A glutamate on one of the target's helices sits amid the site on this GYD domain-containing protein from Actinomycetota, with nonpolar side chains and other charges nearby. The binder is a 113-residue nanobody. Every effect described comes from computer-predicted structures, and none has been checked by experiment.

Target sequence: MFTYVGLVRLTEEGQGKLHEAPTYLEKIGKIIEEEGGILEDVYAVMGPWDFFAIVKYPDNETAFRVLARIGMLEVVKTETFPAEKVDVFFKALV

Starting nanobody: EVQLVESGGGVVQPGGSLRLSCVASRILVSLRNMAWYRQTPGNQRDWLATIYRGFIDLYADSVKGRFTVSRDNAKNTVYLQMNSLRPEDTALYYCRDQKEEYWGQGTLVTVSS

Predicted complex (target, then binder):
């Protein structure tokens, strides 16, 4: 399982349905779990993004399938980054 | 060593109910995302439901409306309440701490007419 960071913001359509934001996050979380990913943590954040998530996927193919399914909901925009704990990063420098 | 002990399985008629228990040791279930899976012979484990710390509970479509996850922090236990059971729910049921790769022995549920 590989760690990814997801930044999520509501589109204009999603902002018009802000009271339904928990439903959108439920659908996204279900997509992640159905594809064999793990939704580890979700935060509401301040700034240009609305939510921040830590997710794990077995490979990039799974990550792209999840992103495609999320995109088809047409209520959020996402940016997804591979990520790792900082101590793992420093071990790789030696 | 983290251990998860599933219990509460048994034989039940279609339409019946069972409550499965998952007792954890060496972790606090209140601080973890805990999930239930099931497995039939020769198949992968299927995700059923997850109870999150700080997010809503999620359910697979096959069990939504029939199964409910919950936790009792005082007993360090996670539950799966299974209602309206069907023959296709016959499987070995496992709980899992999402941060760990450990699996318990599971508890067998048989739904037969």
């Amino acid at each position: 399982m590989f760690t990814y960071v997801g930044l999520v913001r509501l589109t204009e359509e999603g902002q018009g349905k802000l009271h339904e934001a928990p439903t959108y996050l439920e659908k996204i979380g279900k997509i992640i779990e159905e594809e064999g990913g793990i939704l580890e943590d979700v935060y509401a954040v301040m700034g240009p993004w609305d939510f921040f998530a830590i997710v794990k996927y077995p490979d990039n193919e799974t990550a792209f399938r999840v992103l495609a399914r999320i995109g088809m909901l047409e209520v959020v925009k996402t940016e997804t980054f591979p990520a790792e704990k900082v101590d793992v990063f420093f071990k790789a420098l030696v | 060593e983290v251990q998860l002990v599933e219990s509460g399985g048994g034989v039940v008629q279609p339409g019946g109910s069972l409550r499965l228990s998952c007792v954890a040791s060496r972790i606090l279930v209140s601080l973890r995302n805990m999930a239930w899976y099931r497995q039939t012979p020769g198949n992968q484990r299927d995700w059923l439901a997850t109870i999150y710390r700080g997010f809503i509970d999620l359910y697979a479509d096959s069990v939504k409306g029939r199964f409910t996850v919950s936790r009792d922090n005082a007993k360090n236990t996670v539950y799966l309440q299974m209602n309206s059971l069907r023959p296709e729910d016959t499987a070995l049921y496992y709980c899992r701490d999402q941060k760990e790769e450990y699996w318990g022995q599971g508890t067998l549920v048989t739904v037969s007419s």

Numbering runs sequentially along each chain, without an antibody scheme. That glutamate, target E33, hydrogen bonds to binder Y52 and Q98. The nanobody's CDR2 loop lies across the helix and the neighboring strand, while framework W47 rests against target K30, E33 and E34. Each candidate is compared with the reference, the best design so far, initially the starting nanobody.

## Positions 33 and 99

Q: What follows from N to L at position 33 in CDR1, with K to F at position 99 in CDR3?

A: Predicted affinity falls. Binder N33 hydrogen bonds to the backbone of target E40, which K99 only grazes. A leucine side chain cannot make that bond, but the candidate has no reliable pose and neither substitution can be singled out.

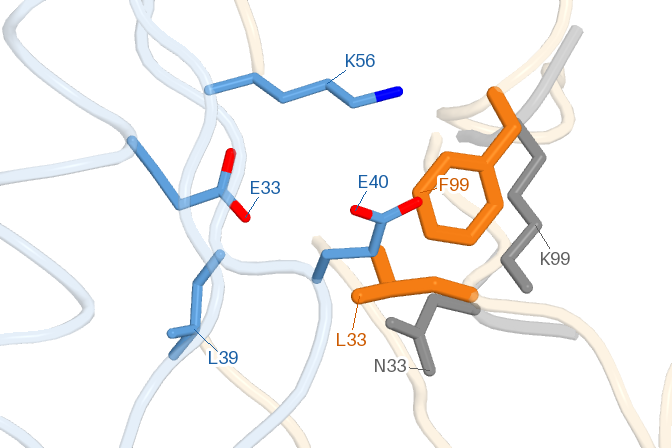
N to L at 33 and K to F at 99, laid onto the earlier pose near target E33, L39, E40 and K56, with old side chains gray, new ones orange and target residues blue. Throughout, dashed lines are the polar contacts of just the one model drawn; the text goes by what most predictions agree on, which may be fewer bonds.

## Positions 55 and 56

Q: How does CDR2 take F to L at position 55 and I to E at position 56?

A: The calculation disfavors the pair. Binder F55 covers target L25, L39 and V42, and I56 leans on target E26. Shrinking the first and putting an acid beside E26 could both cost something, though the new pose is too uncertain to tell.

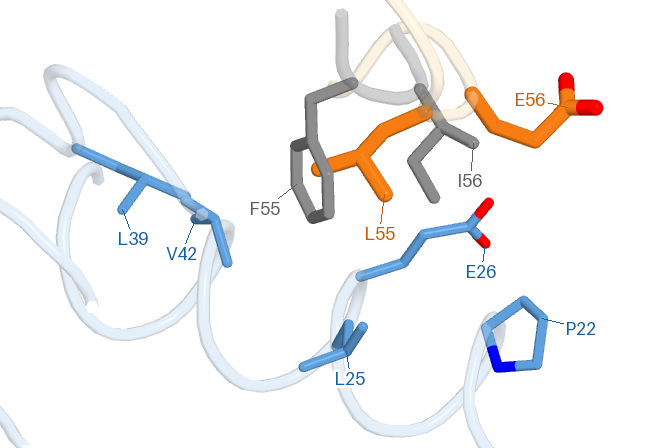
F to L at 55 and I to E at 56, with target L25, E26, L39 and V42.

## Positions 55 and 58

Q: What if F to L at position 55 comes with L to Q at position 58, also in CDR2?

A: Predicted affinity drops, and no dependable pose emerges. Binder L58 lies against target E26 and G29, where glycine leaves the helix surface open. Polar glutamine may suit that spot poorly, but its effect is mixed with the loss of F55.

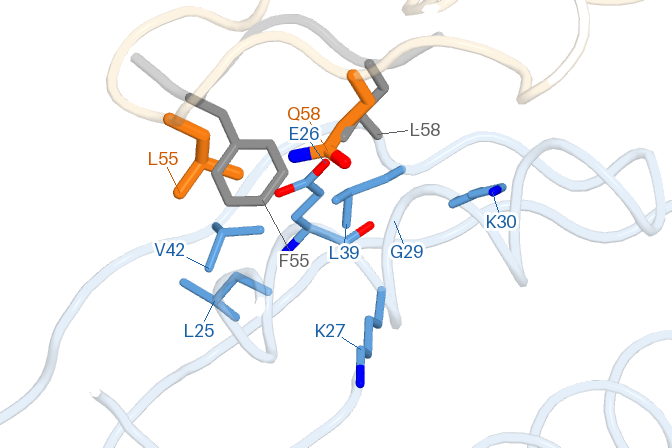
F to L at 55 and L to Q at 58, with target L25, E26, G29, L39 and V42.

## Position 55

Q: What does F to L at position 55 do alone?

A: It is disfavored by the calculation, so it could account for the previous two results. The pose is again unsettled. Leucine is nonpolar too, but probably too small to span target L25, L39 and V42 as the ring does.

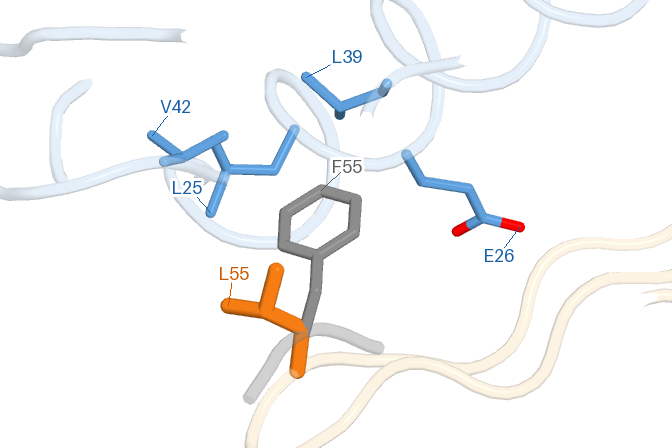
F to L at 55, with target L25, E26, L39 and V42.

## Position 58

Q: And L to M at position 58 alone?

A: Predicted affinity declines, with no trustworthy pose. Compact, branched leucine may fit against target E26 and G29 better than flexible methionine.

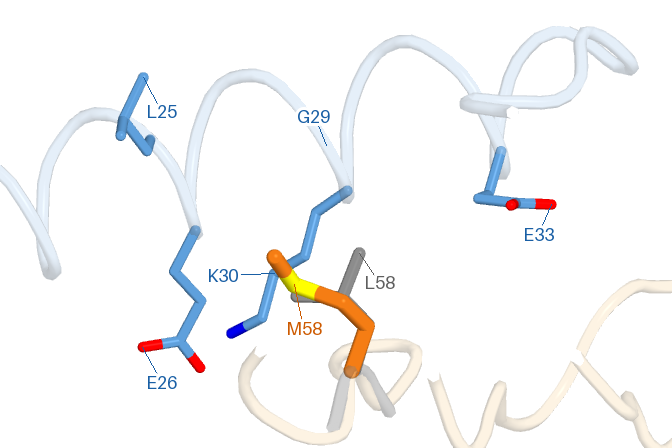
L to M at 58, with target E26, G29 and K30.

## Position 31

Q: What comes of L to S at position 31 in CDR1?

A: Predicted affinity rises, and this candidate becomes the reference. Neither side chain holds a lasting contact with the target, so the interface offers no explanation.

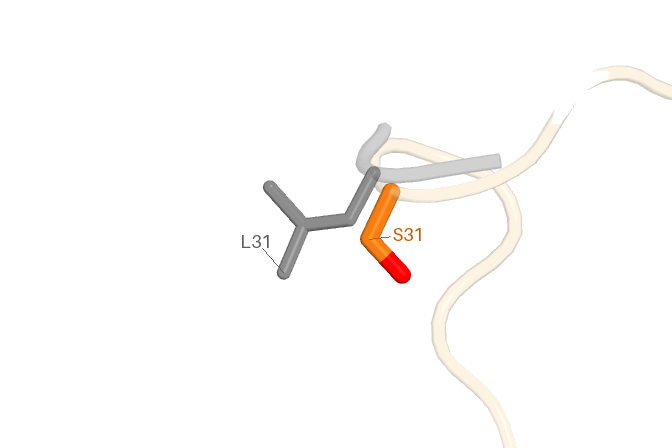
L to S at 31, with no target residue near enough to draw.

## Positions 54 and 100

Q: How do G to N at position 54 in CDR2 and E to D at position 100 in CDR3 fare?

A: The calculation favors them, and both join S31 in the reference. Binder N54 brushes target D41, which glycine did not engage, while position 100 stays without steady contact. Binder T50 gains a hydrogen bond to target E33, and E101 settles against target I38. The gain may be indirect and cannot be assigned to either substitution.

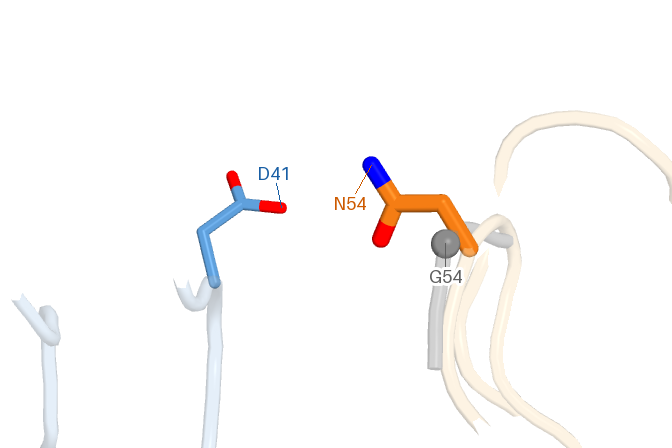
G to N at 54, with target D41.

## Positions 50 and 52

Q: What happens with T to N at position 50 and Y to P at position 52, both in CDR2?

A: Predicted affinity falls sharply. Both original side chains hydrogen bond to target E33, and Y52 also covers target L39. Proline has no hydroxyl or aromatic ring and may distort the loop, but no firm pose is available to show this.

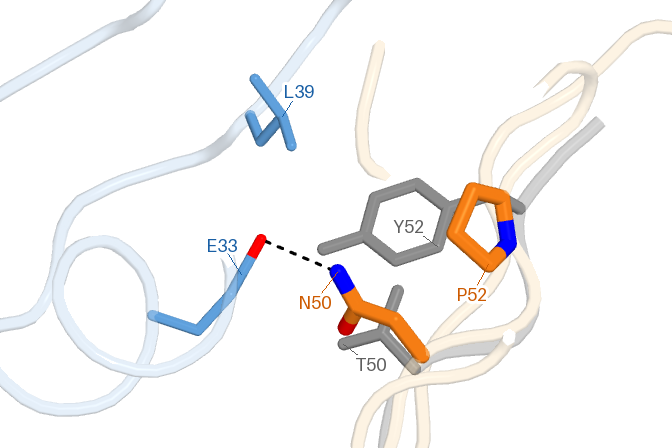
T to N at 50 and Y to P at 52, with target E33 and L39.

## Positions 52 and 53

Q: What about Y to I at position 52 with R to H at neighboring position 53?

A: The pair is strongly disfavored by the calculation. Isoleucine loses the hydrogen bond to target E33 and hardly reaches target L39. Binder R53's salt bridge with target D41 becomes a hydrogen bond from histidine. Binder F55 leaves L39 and meets target P22, while CDR3 rearranges its contacts, suggesting that the whole fit shifts.

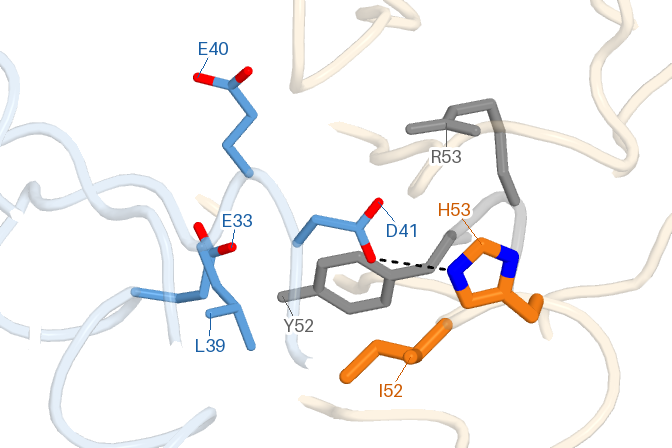
Y to I at 52 and R to H at 53, with target E33, L39 and D41.

## Positions 58 and 101

Q: What results from L to R at position 58 and E to W at position 101 in CDR3?

A: Predicted affinity drops steeply, and the pose is unresolved. Binder L58 sits on the helix, and E101 against target M1 and I38. Both replacements are bulkier and might crowd these surfaces, and arginine could also be repelled by target K30.

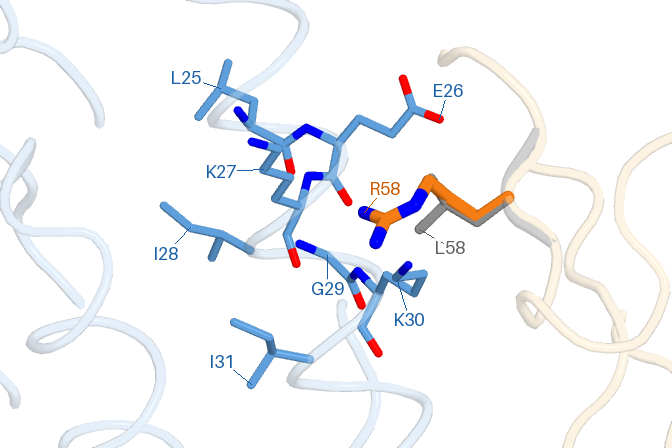
L to R at 58, laid onto the earlier pose near target E26, G29 and K30.

## Position 54

Q: What is the effect of N to P at position 54?

A: The calculation strongly disfavors it. The light touch on target D41 disappears, binder T50 and Y52 both release target E33, and F55 leaves target L39. New contacts, including Y52 with the backbone of target V42 and E101 with target K56, do not compensate. Proline probably forces an unsuitable shape on the loop here.

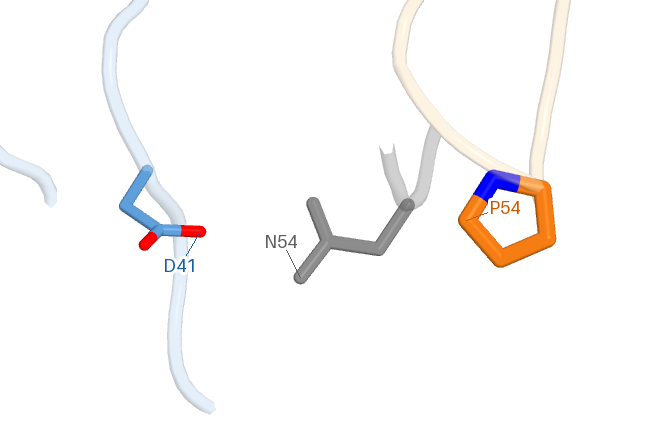
N to P at 54, with target D41.

## Positions 56 and 58

Q: How does I to T at position 56 combine with L to M at position 58?

A: Predicted affinity falls. Threonine still meets target E26, and methionine keeps target E26 and G29 while adding K30. The contacts do not explain the loss, though methionine was also disfavored alone.

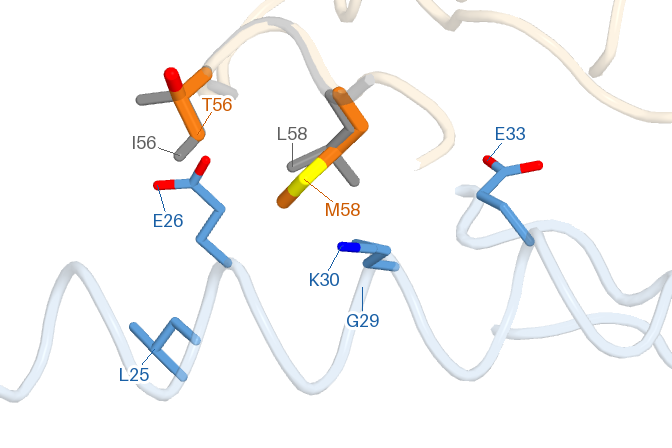
I to T at 56 and L to M at 58, with target E26, G29 and K30.

## Position 53

Q: What does R to K at position 53 do?

A: Predicted affinity is essentially unchanged, and the reference keeps arginine. Lysine retains the charge but not the salt bridge to target D41, which suggests that this bridge contributes little.

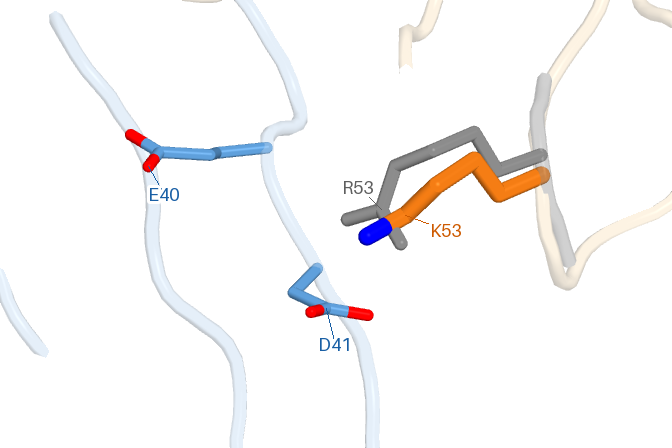
R to K at 53, with target E40 and D41.

## Positions 55 and 96

Q: What follows from F to N at position 55 with R to K at position 96 in CDR3?

A: Predicted affinity falls a long way. Small, polar asparagine abandons target L25 and L39, while lysine skims target I38 just as arginine did. Binder T50 also loses target E33, and I56 loses target E26. The missing ring is the likelier cause, although it is not isolated here.

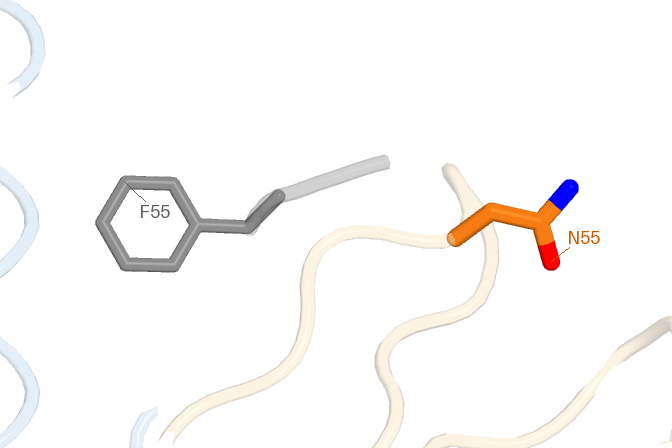
F to N at 55, with the old binder laid onto the new pose and no target residue near enough to draw.

## Positions 52 and 55

Q: How does Y to F at position 52 fare alongside F to L at position 55?

A: This candidate is disfavored by the calculation. Binder F52 still covers target L39 but lacks the hydroxyl for target E33, and L55 only grazes the nonpolar patch. Binder T50 and N33 lose hydrogen bonds to target E33 and the L39 backbone, respectively, though E101 gains a salt bridge with target K56. Since leucine at 55 is disfavored alone, the hydroxyl's own worth stays uncertain.

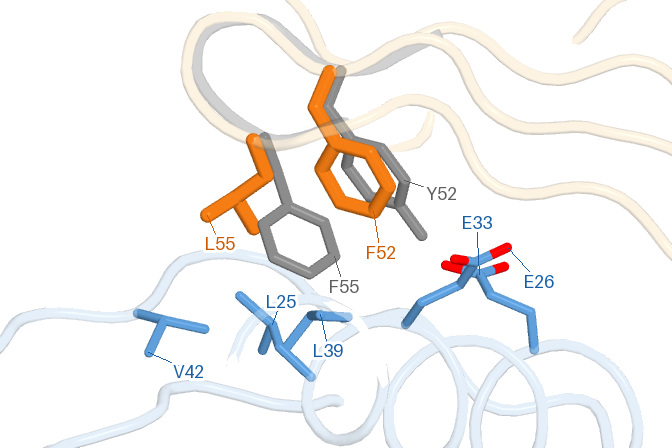
Y to F at 52 and F to L at 55, with target L25, E33, L39 and V42.

## Position 56

Q: What comes of I to P at position 56?

A: Predicted affinity rises, and proline enters the reference. It rests on target E26 as isoleucine did. Binder F55 now reaches E26 too, and E101 forms a salt bridge with target K56, while binder K64 loses its bridge to E26. Proline here may steady a loop shape that seats F55 well.

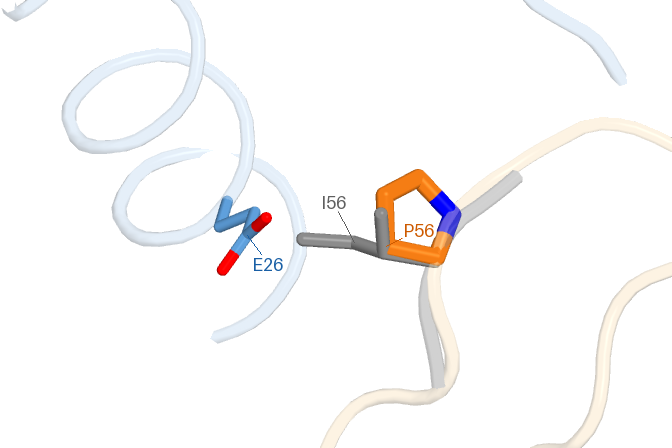
I to P at 56, with target E26.

## What the target wants

The best design carries S31, N54, P56 and D100. The calculation favors it far above the start, with moderate confidence in its interface.

Final nanobody: EVQLVESGGGVVQPGGSLRLSCVASRILVSSRNMAWYRQTPGNQRDWLATIYRNFPDLYADSVKGRFTVSRDNAKNTVYLQMNSLRPEDTALYYCRDQKDEYWGQGTLVTVSS

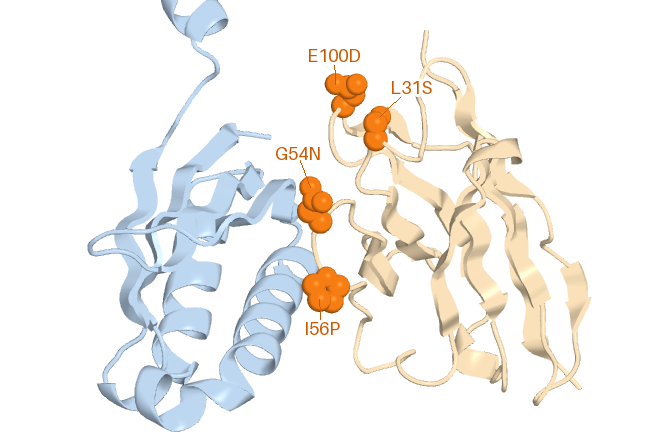
The final complex, with the target pale blue, the binder pale orange and side chains that differ from the start as orange spheres.

The predictions favor a large nonpolar ring at binder position 55, over target L25, L39 and V42, and leucine at 58, against target E26 and G29. Tyrosine at 52 appears to suit both target E33 and L39, though it is never replaced alone. Around this core, binder N33 bonds to the target strand's backbone, W47 covers the helix, Q98 bonds to target E33, and D61 and E101 pair with target K30 and K56, respectively. Their individual contributions are untested.

The calculation also prefers serine at binder position 31, N54 together with D100, and proline at 56, while accepting either arginine or lysine at 53. It argues against proline at 54, smaller side chains at 55, methionine at 58, and combinations that strip hydrogen bonds from target E33.